Nanobody design against a Pseudomonadota HMA domain

A lone proline marks the site on this target, an HMA domain-containing protein from Pseudomonadota. It sits in a loop that joins a helix bearing exposed glutamates to a glutamine-rich stretch of strand. The binder is a nanobody (VHH) of 123 residues. All structures and binding changes described here are computed predictions, and none has been observed in an experiment.

Target sequence: MASATIKVEGMTCGGCVKSIENAIQEQPGVQQVTASLNEGTVAVDFDTNVIQQTAIEQAIEKAGFDITA

Starting nanobody: QVQLQESGGGLVQPGGSLRLSCAASGDFDSINHMGWYRQAPGHQRELVAVKAKHGTAYYTESVKGRFTISRDNARKMVYLQMNSLKPEDTAVYYCNAQEWNREGGVLRATDYWGQGTQVTVSS

Folding the sequences together gives this model.
Amino acid sequence: MASATIKVEGMTCGGCVKSIENAIQEQPGVQQVTASLNEGTVAVDFDTNVIQQTAIEQAIEKAGFDITA
Amino acid sequence: QVQLQESGGGLVQPGGSLRLSCAASGDFDSINHMGWYRQAPGHQRELVAVKAKHGTAYYTESVKGRFTISRDNARKMVYLQMNSLKPEDTAVYYCNAQEWNREGGVLRATDYWGQGTQVTVSS
Repeated sequence: MASATIKVEGMTCGGCVKSIENAIQEQPGVQQVTASLNEGTVAVDFDTNVIQQTAIEQAIEKAGFDITA
Repeated sequence: QVQLQESGGGLVQPGGSLRLSCAASGDFDSINHMGWYRQAPGHQRELVAVKAKHGTAYYTESVKGRFTISRDNARKMVYLQMNSLKPEDTAVYYCNAQEWNREGGVLRATDYWGQGTQVTVSS
């Protein structure tokens, strides 16, 4: 189990948060998702035997949001 | 609370096929993912396949192209069609359901497990 905090550009409203949450929840191996509008971040807990952080980031980008490196 | 019951396991020769079934009962409305894990003696339990509520499916690399997961939400069932079976697929297969709950700004998953069904592939 690993944790990551991902900075997401364009996460500016509750609807954006829900879109990002839904994209992450559809990925296998994710156990916890915490979004913060104030910080523009999404913290995720995930099982590295099932999924890597890059796949979670790709899911966010596919939902229409940019990731800050 | 969700309860899961597997069926369809058995003994098969290499190259054969099996179809596993998992019936869910109880509070099904909050289930987001259903899937299959397996555990062979001396190994950690590993994900085999999972299907999200909205139709997205994931397969571990060793079973891609051979196994197919399907889900019938109306009947509260999930299936695993296993083709081209290999001795390496020998394991106890467990049905899994994942429930997501929100508390404030946090989404958290809870896992439910079946009792397991044995799949044995040997000549």

Numbering is sequential along each chain and follows no antibody scheme. The target's helix presents Glu21, Gln25 and Glu26, its loop runs from Gln27 through Pro28 to Val30, and its strand runs from Gln31 to Ala35. Target Val50 lies in another loop nearby.

In the starting model, the nanobody's CDR3 pairs with that strand through the backbones of Leu107 and Ala109. Binder Trp100 lies across target Gln25 and residues 30 to 33, and binder Arg102 forms a salt bridge with target Glu21. Binder His33 in CDR1 meets the end of the helix, Val50 and Tyr58 in CDR2 rest on the proline, and framework Leu47 touches the target's own Val50. Each candidate is made from the baseline, the best design up to that point, and compared with it.

Candidate 1. The H54L/T56I variant is set against the baseline, and its predicted binding is superior. Neither His54 nor Thr56, both in CDR2, has a steady contact beforehand. Leu54 now packs on target Glu26 and Ile56 grazes it, while binder Trp100 loses its contact with target Gln32. A glutamate has a nonpolar stem beneath its charge, and covering that stem may be the benefit, although the two edits cannot be judged apart. Both are carried forward.

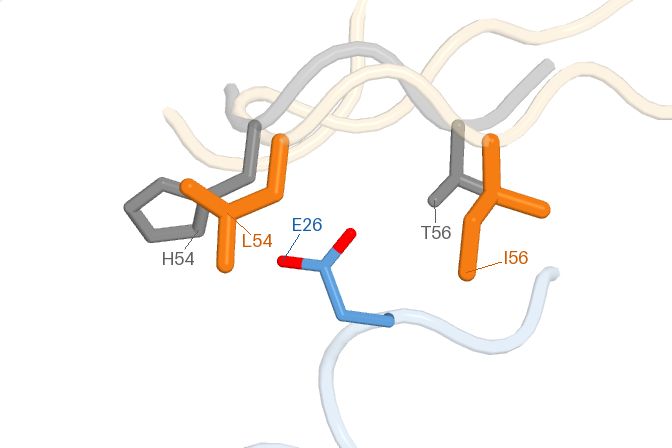
H54L/T56I beside target Glu26, with old side chains in gray, new ones in orange and target residues in blue. Each close-up shows one of several predicted models, with close polar atoms joined by dashes; only those that persist from model to model count as bonds in the text.

Candidate 2. Should V106N/L107H be made, recognition of the target is expected to deteriorate sharply. In the baseline's CDR3, Val106 packs on target Gln32 and Thr34. Leu107 lies against target Glu21, Gln25 and Val33, and pairs its backbone with Val33. The variant has no reliable pose, so its contacts cannot be read. Replacing both aliphatic side chains with polar ones plausibly unsettles the pairing with the strand. The baseline stands.

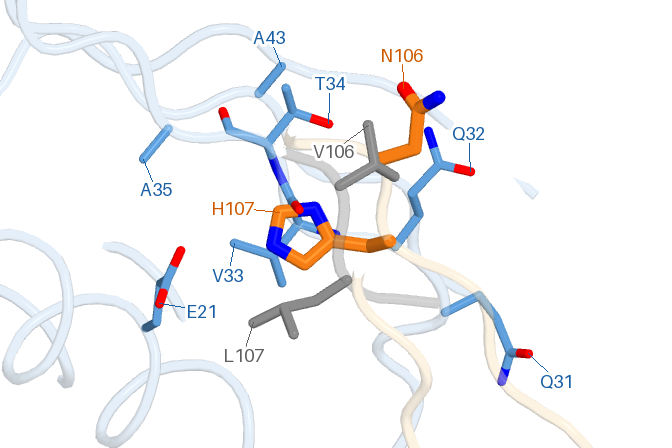
V106N/L107H laid onto the baseline pose, with target Glu21 and the strand from Gln31 to Ala35.

Candidate 3. Against the target, Y58R/A109I makes for a much worse binder in the prediction. Binder Tyr58 packs on target Pro28 and hydrogen-bonds to Gln27, while binder Ala109 both packs on target Gln31 and pairs with its backbone. No dependable placement emerges for the variant. Arginine gives up an aromatic face that suits proline, and isoleucine adds a branch close to a paired backbone. Either could be responsible, and neither is kept.

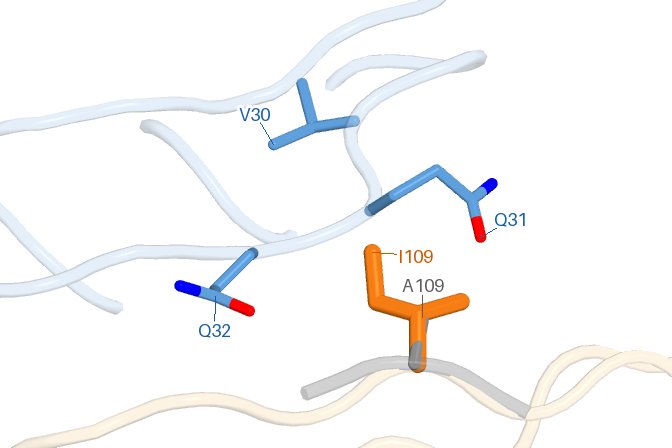
A109I laid onto the baseline pose, next to target Val30, Gln31 and Gln32.

Candidate 4. For V106N/A109G, the predicted call is greatly reduced binding, and the complex cannot be placed with confidence. Glycine removes the methyl group that binder Ala109 rests on target Gln31 and makes the backbone more flexible there. Asparagine replaces the branched valine that lies on target Gln32 and Thr34. V106N has now appeared in two large losses, which makes it suspect, but each time it has had a partner. The baseline is unchanged.

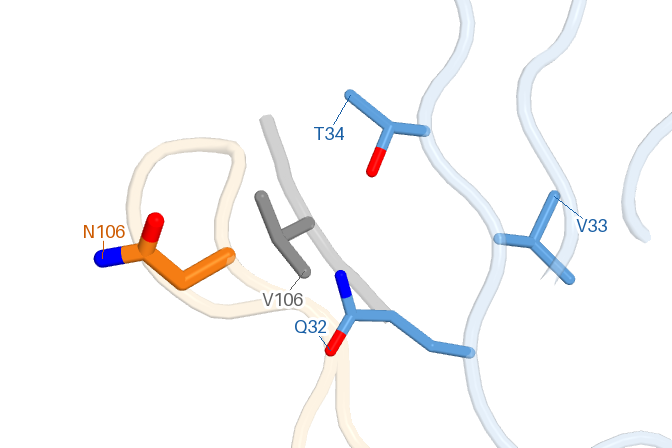
V106N laid onto the baseline pose, facing target Gln32, Val33 and Thr34.

Candidate 5. Introducing A52F/Y58W is predicted to lower binding steeply. Binder Ala52 only brushes target Glu26, and binder Tyr58 sits on target Pro28 with a hydrogen bond to Gln27. Both edits enlarge CDR2 side chains facing the end of the helix and the loop. Crowding is a reasonable guess, but the variant yields no trustworthy pose to check it against. Both edits are dropped.

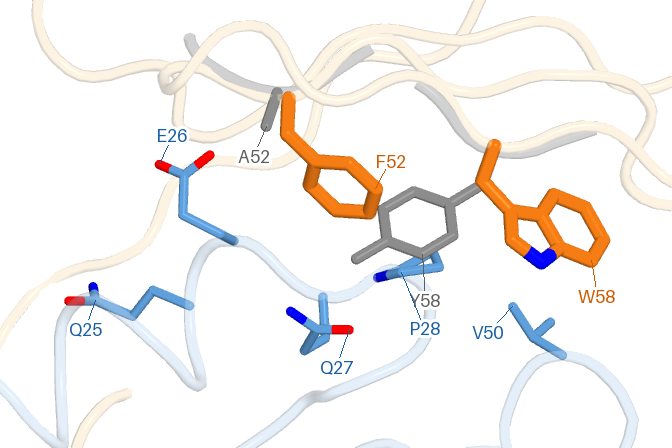
A52F/Y58W laid onto the baseline pose, with target Gln25 to Pro28 and Val50.

Candidate 6. Given Y58H/L107A, modelled binding drops. Binder His58 still packs on target Pro28 but lacks the tyrosine's hydrogen bond to Gln27. Binder Ala107 keeps the backbone pairing with target Val33 and gives up the leucine's packing on Glu21, Gln25 and Val33. Binder Leu54 also leaves target Glu26. New contacts from binder His33, Leu47 and Trp100 evidently do not compensate, which suggests that the pairing needs side-chain packing around it. The baseline holds.

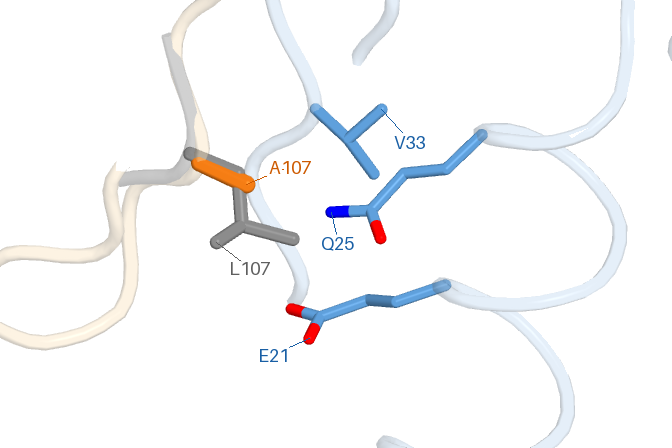
L107A with target Glu21, Gln25 and Val33.

Candidate 7. Compared with the baseline, the H33T/R102Y variant has far inferior predicted binding. Binder His33 packs on target Glu26 and hydrogen-bonds to the backbone of Glu26 and Gln27, while binder Arg102 pairs its charge with target Glu21. Threonine has a shorter reach and tyrosine has no positive charge, so the variant probably loses its hold at two places along the helix. Its pose is too uncertain to confirm this, and it is set aside.

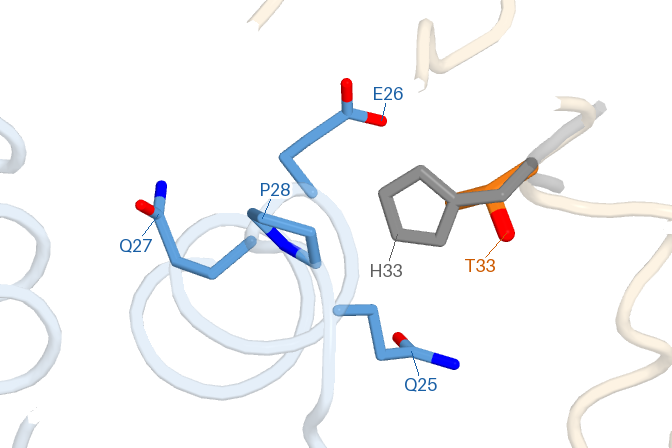
H33T laid onto the baseline pose, near target Gln25, Glu26, Gln27 and Pro28.

Candidate 8. Should Y58L/R102L be made, predicted recognition deteriorates severely. Binder Leu58 still rests on target Pro28 but cannot hydrogen-bond to Gln27. Binder Leu102 has no steady contact, so the salt bridge to target Glu21 is gone. Binder Leu54 and Val106 also lose packing on target Glu26 and Thr34, respectively, though binder His33 gains a bond to the backbone of target Gln25. Nonpolar bulk seems a poor substitute for these polar groups taken together. Neither edit is retained.

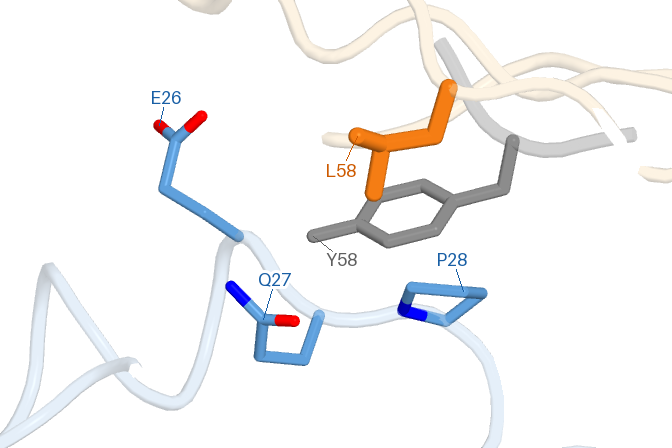
Y58L with target Glu26, Gln27 and Pro28.

Candidate 9. Against the target, A109R/D111H makes for a better predicted binder. Binder Arg109 keeps the alanine's backbone pairing and packing at target Gln31, adds a further hydrogen bond there, and reaches the backbone of target Gln27 and Val30. Binder His111 hydrogen-bonds to Gln31, which the aspartate only grazed. Elsewhere, binder Tyr58 gains packing on target Val50 and binder Trp100 bonds to the backbone of target Gln25, while binder Asn32, Leu54 and Leu107 each give up a contact.

Arginine's donors suit exposed backbone carbonyls, and removing an aspartate may also help near an acidic site. The credit cannot be divided, and both edits join the baseline.

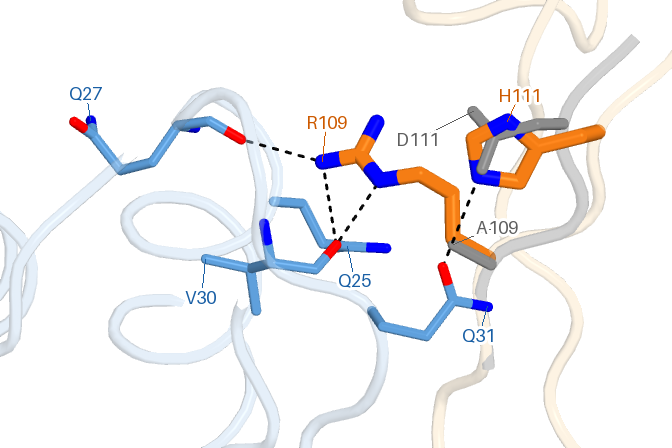
A109R/D111H with target Gln25, Gln27, Val30 and Gln31.

Candidate 10. For A52S, the predicted call is enhanced binding. Where binder Ala52 only skims target Glu26, the serine hydrogen-bonds to it, and binder Leu54 regains its packing on the same glutamate. This is a single edit, so the gain belongs to position 52. A hydroxyl appears to give the glutamate a partner while adding very little bulk. Ser52 is carried forward.

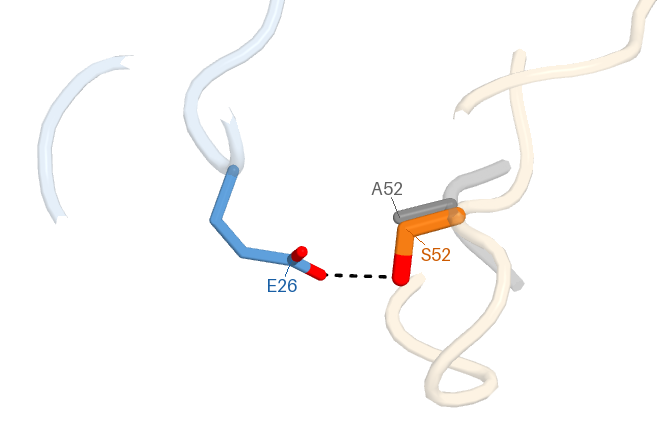
A52S next to target Glu26.

Candidate 11. Introducing H33L/R102N is expected to lower binding. Binder Leu33 packs on target Pro28, abandoning the histidine's packing and backbone hydrogen bond at Glu26. Binder Asn102, short and neutral, makes no steady contact in place of the salt bridge to target Glu21. Binder Ser52 and Leu54 lose Glu26 as well, so both helix glutamates are less well engaged, which probably outweighs the new proline contact. The baseline stays as it is.

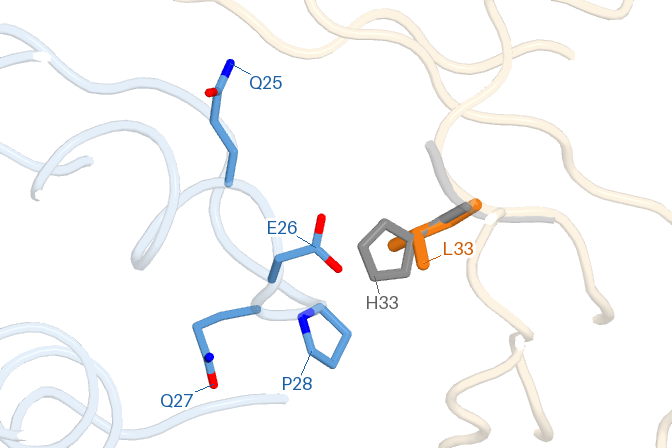
H33L with target residues Gln25 to Pro28.

Candidate 12. With S52V/L107N, computed binding drops a long way. Binder Val52 has no hydroxyl and makes only glancing contact with target Glu26. Binder Asn107 keeps the backbone pairing and packing at target Val33 and adds hydrogen bonds to Glu21 and the Val33 backbone, but loses the leucine's packing on Glu21 and Gln25. Binder Leu54 and Tyr58 also shed packing, while Trp100 gains some. The added hydrogen bonds do not rescue this pair of edits, perhaps because the cleft between helix and strand prefers nonpolar filling. Both are discarded.

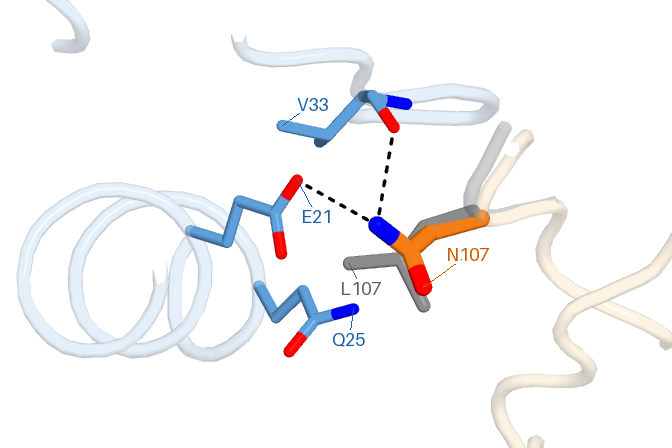
L107N with target Glu21, Gln25 and Val33.

Candidate 13. The H33N/I56K variant, set against the baseline, is inferior in predicted binding. Binder His33 and Ile56 both pack on target Glu26 beforehand, and neither replacement holds a steady contact. The lysine forms no salt bridge despite the nearby acid. Binder Ser52 and Leu54 also let go of Glu26, and binder Trp100 loses its bond to the backbone of target Gln25. The contacts around the end of the helix seem to depend on one another. The edits are not kept.

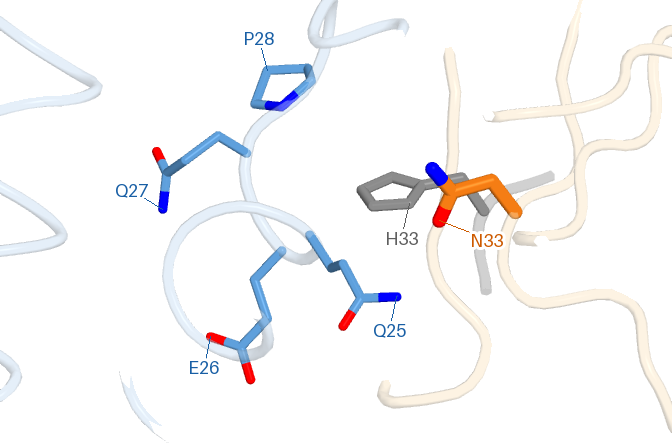
H33N with target Gln25, Glu26, Gln27 and Pro28.

Candidate 14. Should L54K be made, recognition is predicted to continue essentially unaltered. Binder Lys54 packs on target Glu26 as the leucine does, and no salt bridge appears. Lysine's long hydrocarbon stem can presumably stand in for leucine here, with its charge bringing no evident benefit. The baseline keeps Leu54.

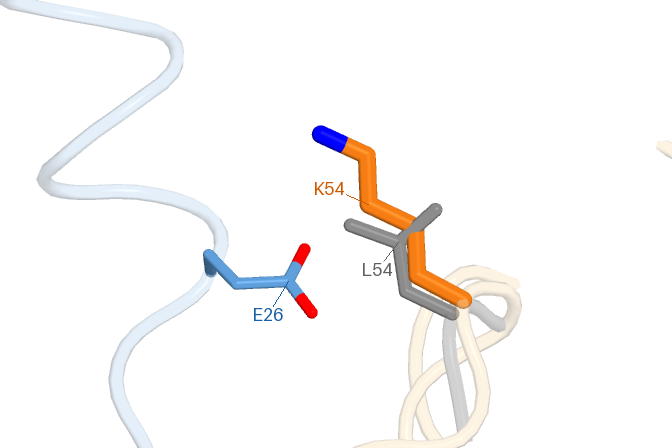
L54K beside target Glu26.

Candidate 15. Against the target, G105T/V106T makes for a better binder in the model. Binder Thr106 keeps the valine's packing on target Gln32 and adds a hydrogen bond to Thr34. Binder Thr105 only brushes target Val33 to Ala35, as the glycine does, along with Glu21. Threonine retains valine's branched shape, which favors extended backbone, whereas the asparagine tried earlier at 106 does not. That shape plus a hydroxyl may explain the gain, though a less flexible position 105 could also contribute. Both edits enter the baseline.

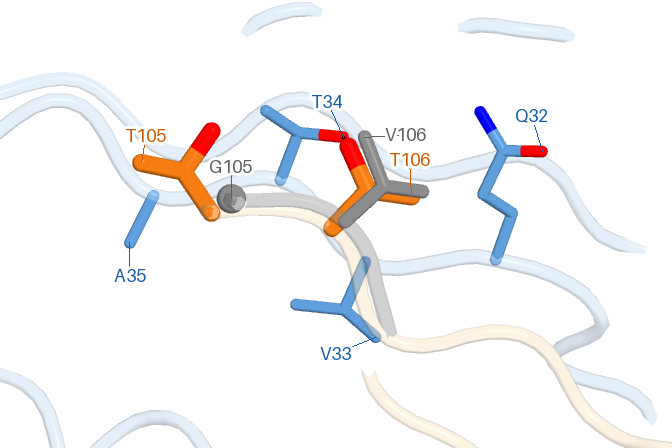
G105T/V106T along target Gln32, Val33, Thr34 and Ala35.

Candidate 16. For H33N/N101A, the predicted call is strongly reduced binding. Binder Asn33 again fails to replace the histidine's packing and backbone hydrogen bond at target Glu26. Binder position 101, in CDR3, has no steady target contact as either residue. The loss of His33 is the only visible change at the interface, but the contacts do not explain why the drop is so large, and an effect of N101A on loop shape remains possible. The baseline is retained.

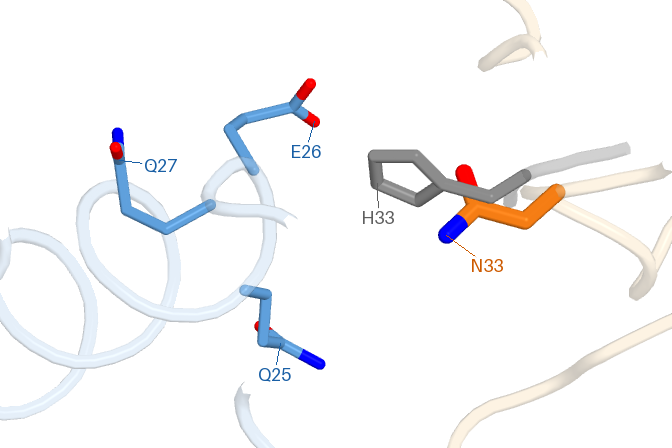
H33N near target Gln25, Glu26 and Gln27.

Candidate 17. Introducing F28Y/R109L is predicted to leave binding about where it is. Binder position 28, in CDR1, makes no steady contact before or after. Binder Leu109 keeps the backbone pairing and packing at target Gln31 but loses the other hydrogen bonds, including those to Gln27 and Val30. Binder His33 shifts its bond to the backbone of target Gln25 and picks up Pro28 as binder Tyr58 leaves it, and binder Leu54 gains a backbone bond to target Glu26. The arginine's extra bonds therefore look dispensable in this setting. With no gain, the baseline keeps Phe28 and Arg109.

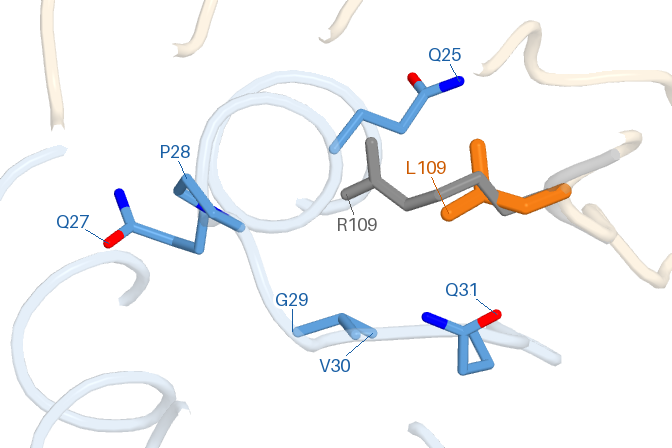
R109L with target Gln25 and residues Gln27 to Gln31.

Candidate 18. Given R109N/H111N, predicted binding drops. Binder Asn109 retains the pairing and packing at target Gln31 and the bond to the Val30 backbone, but loses the bond to Gln27 and the additional one to Gln31. Binder Asn111 still hydrogen-bonds to target Gln31, while binder Trp100 loses its bond to the backbone of target Gln25. Since leucine is tolerated at 109 with fewer hydrogen bonds, the lost bonds there are an incomplete explanation. Less nonpolar surface at 109, the loss of the ring at 111 or the change at Trp100 could each matter. Neither edit is adopted.

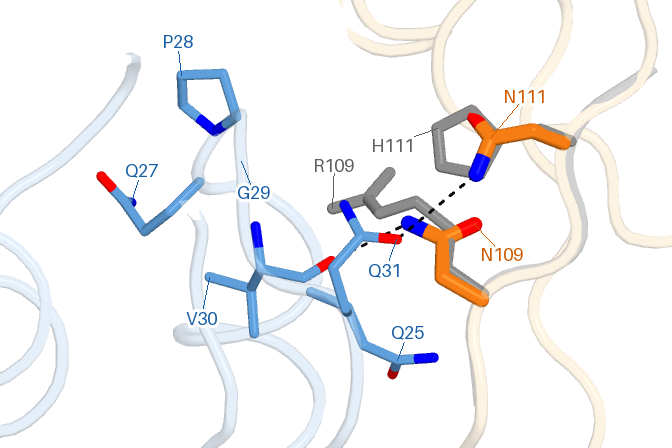
R109N/H111N with target Gln25 and residues Gln27 to Gln31.

The best design overall is candidate 15, which carries A52S/H54L/T56I/G105T/V106T/A109R/D111H. It is predicted to bind far better than the starting nanobody, and its interface is modelled with confidence.

Final nanobody: QVQLQESGGGLVQPGGSLRLSCAASGDFDSINHMGWYRQAPGHQRELVAVKSKLGIAYYTESVKGRFTISRDNARKMVYLQMNSLKPEDTAVYYCNAQEWNREGTTLRRTHYWGQGTQVTVSS

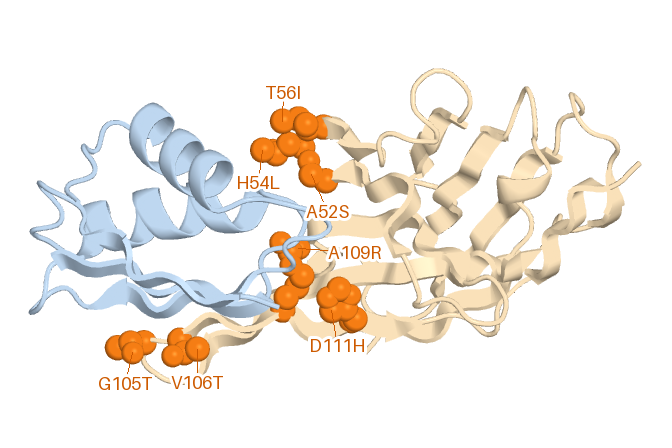
The final complex, with the target in pale blue, the binder in pale orange and side chains that differ from the start as orange spheres.

The predictions favor a binder that pairs its CDR3 backbone with target Val33 and Gln31, through positions 107 and 109, and surrounds that pairing with well-fitted side chains. Leucine suits 107, against target Glu21 and Gln25. Threonine suits 106, where it packs on target Gln32 and bonds to Thr34, and comes with a threonine at 105. Arginine or leucine serves at 109, alongside a histidine at 111 that bonds to target Gln31. Binder Trp100 and Arg108 also belong to this interface, though no candidate tests them.

On the helix, the predictions favor arginine at binder position 102 for target Glu21. For target Glu26 they favor histidine at 33, a small hydrogen-bond donor at 52 and a side chain able to pack at 54. Target Pro28 and Val50 are best served, among the residues tried, by tyrosine at binder position 58.

The changes to avoid are replacing binder His33, Tyr58, Arg102 or Leu107, placing a larger nonpolar residue at 52, and using asparagine at 106 or glycine, isoleucine or asparagine at 109. Each of these warnings rests on paired edits, so individual blame is uncertain. Lysine near target Glu26 brings no predicted reward in either place it is tried.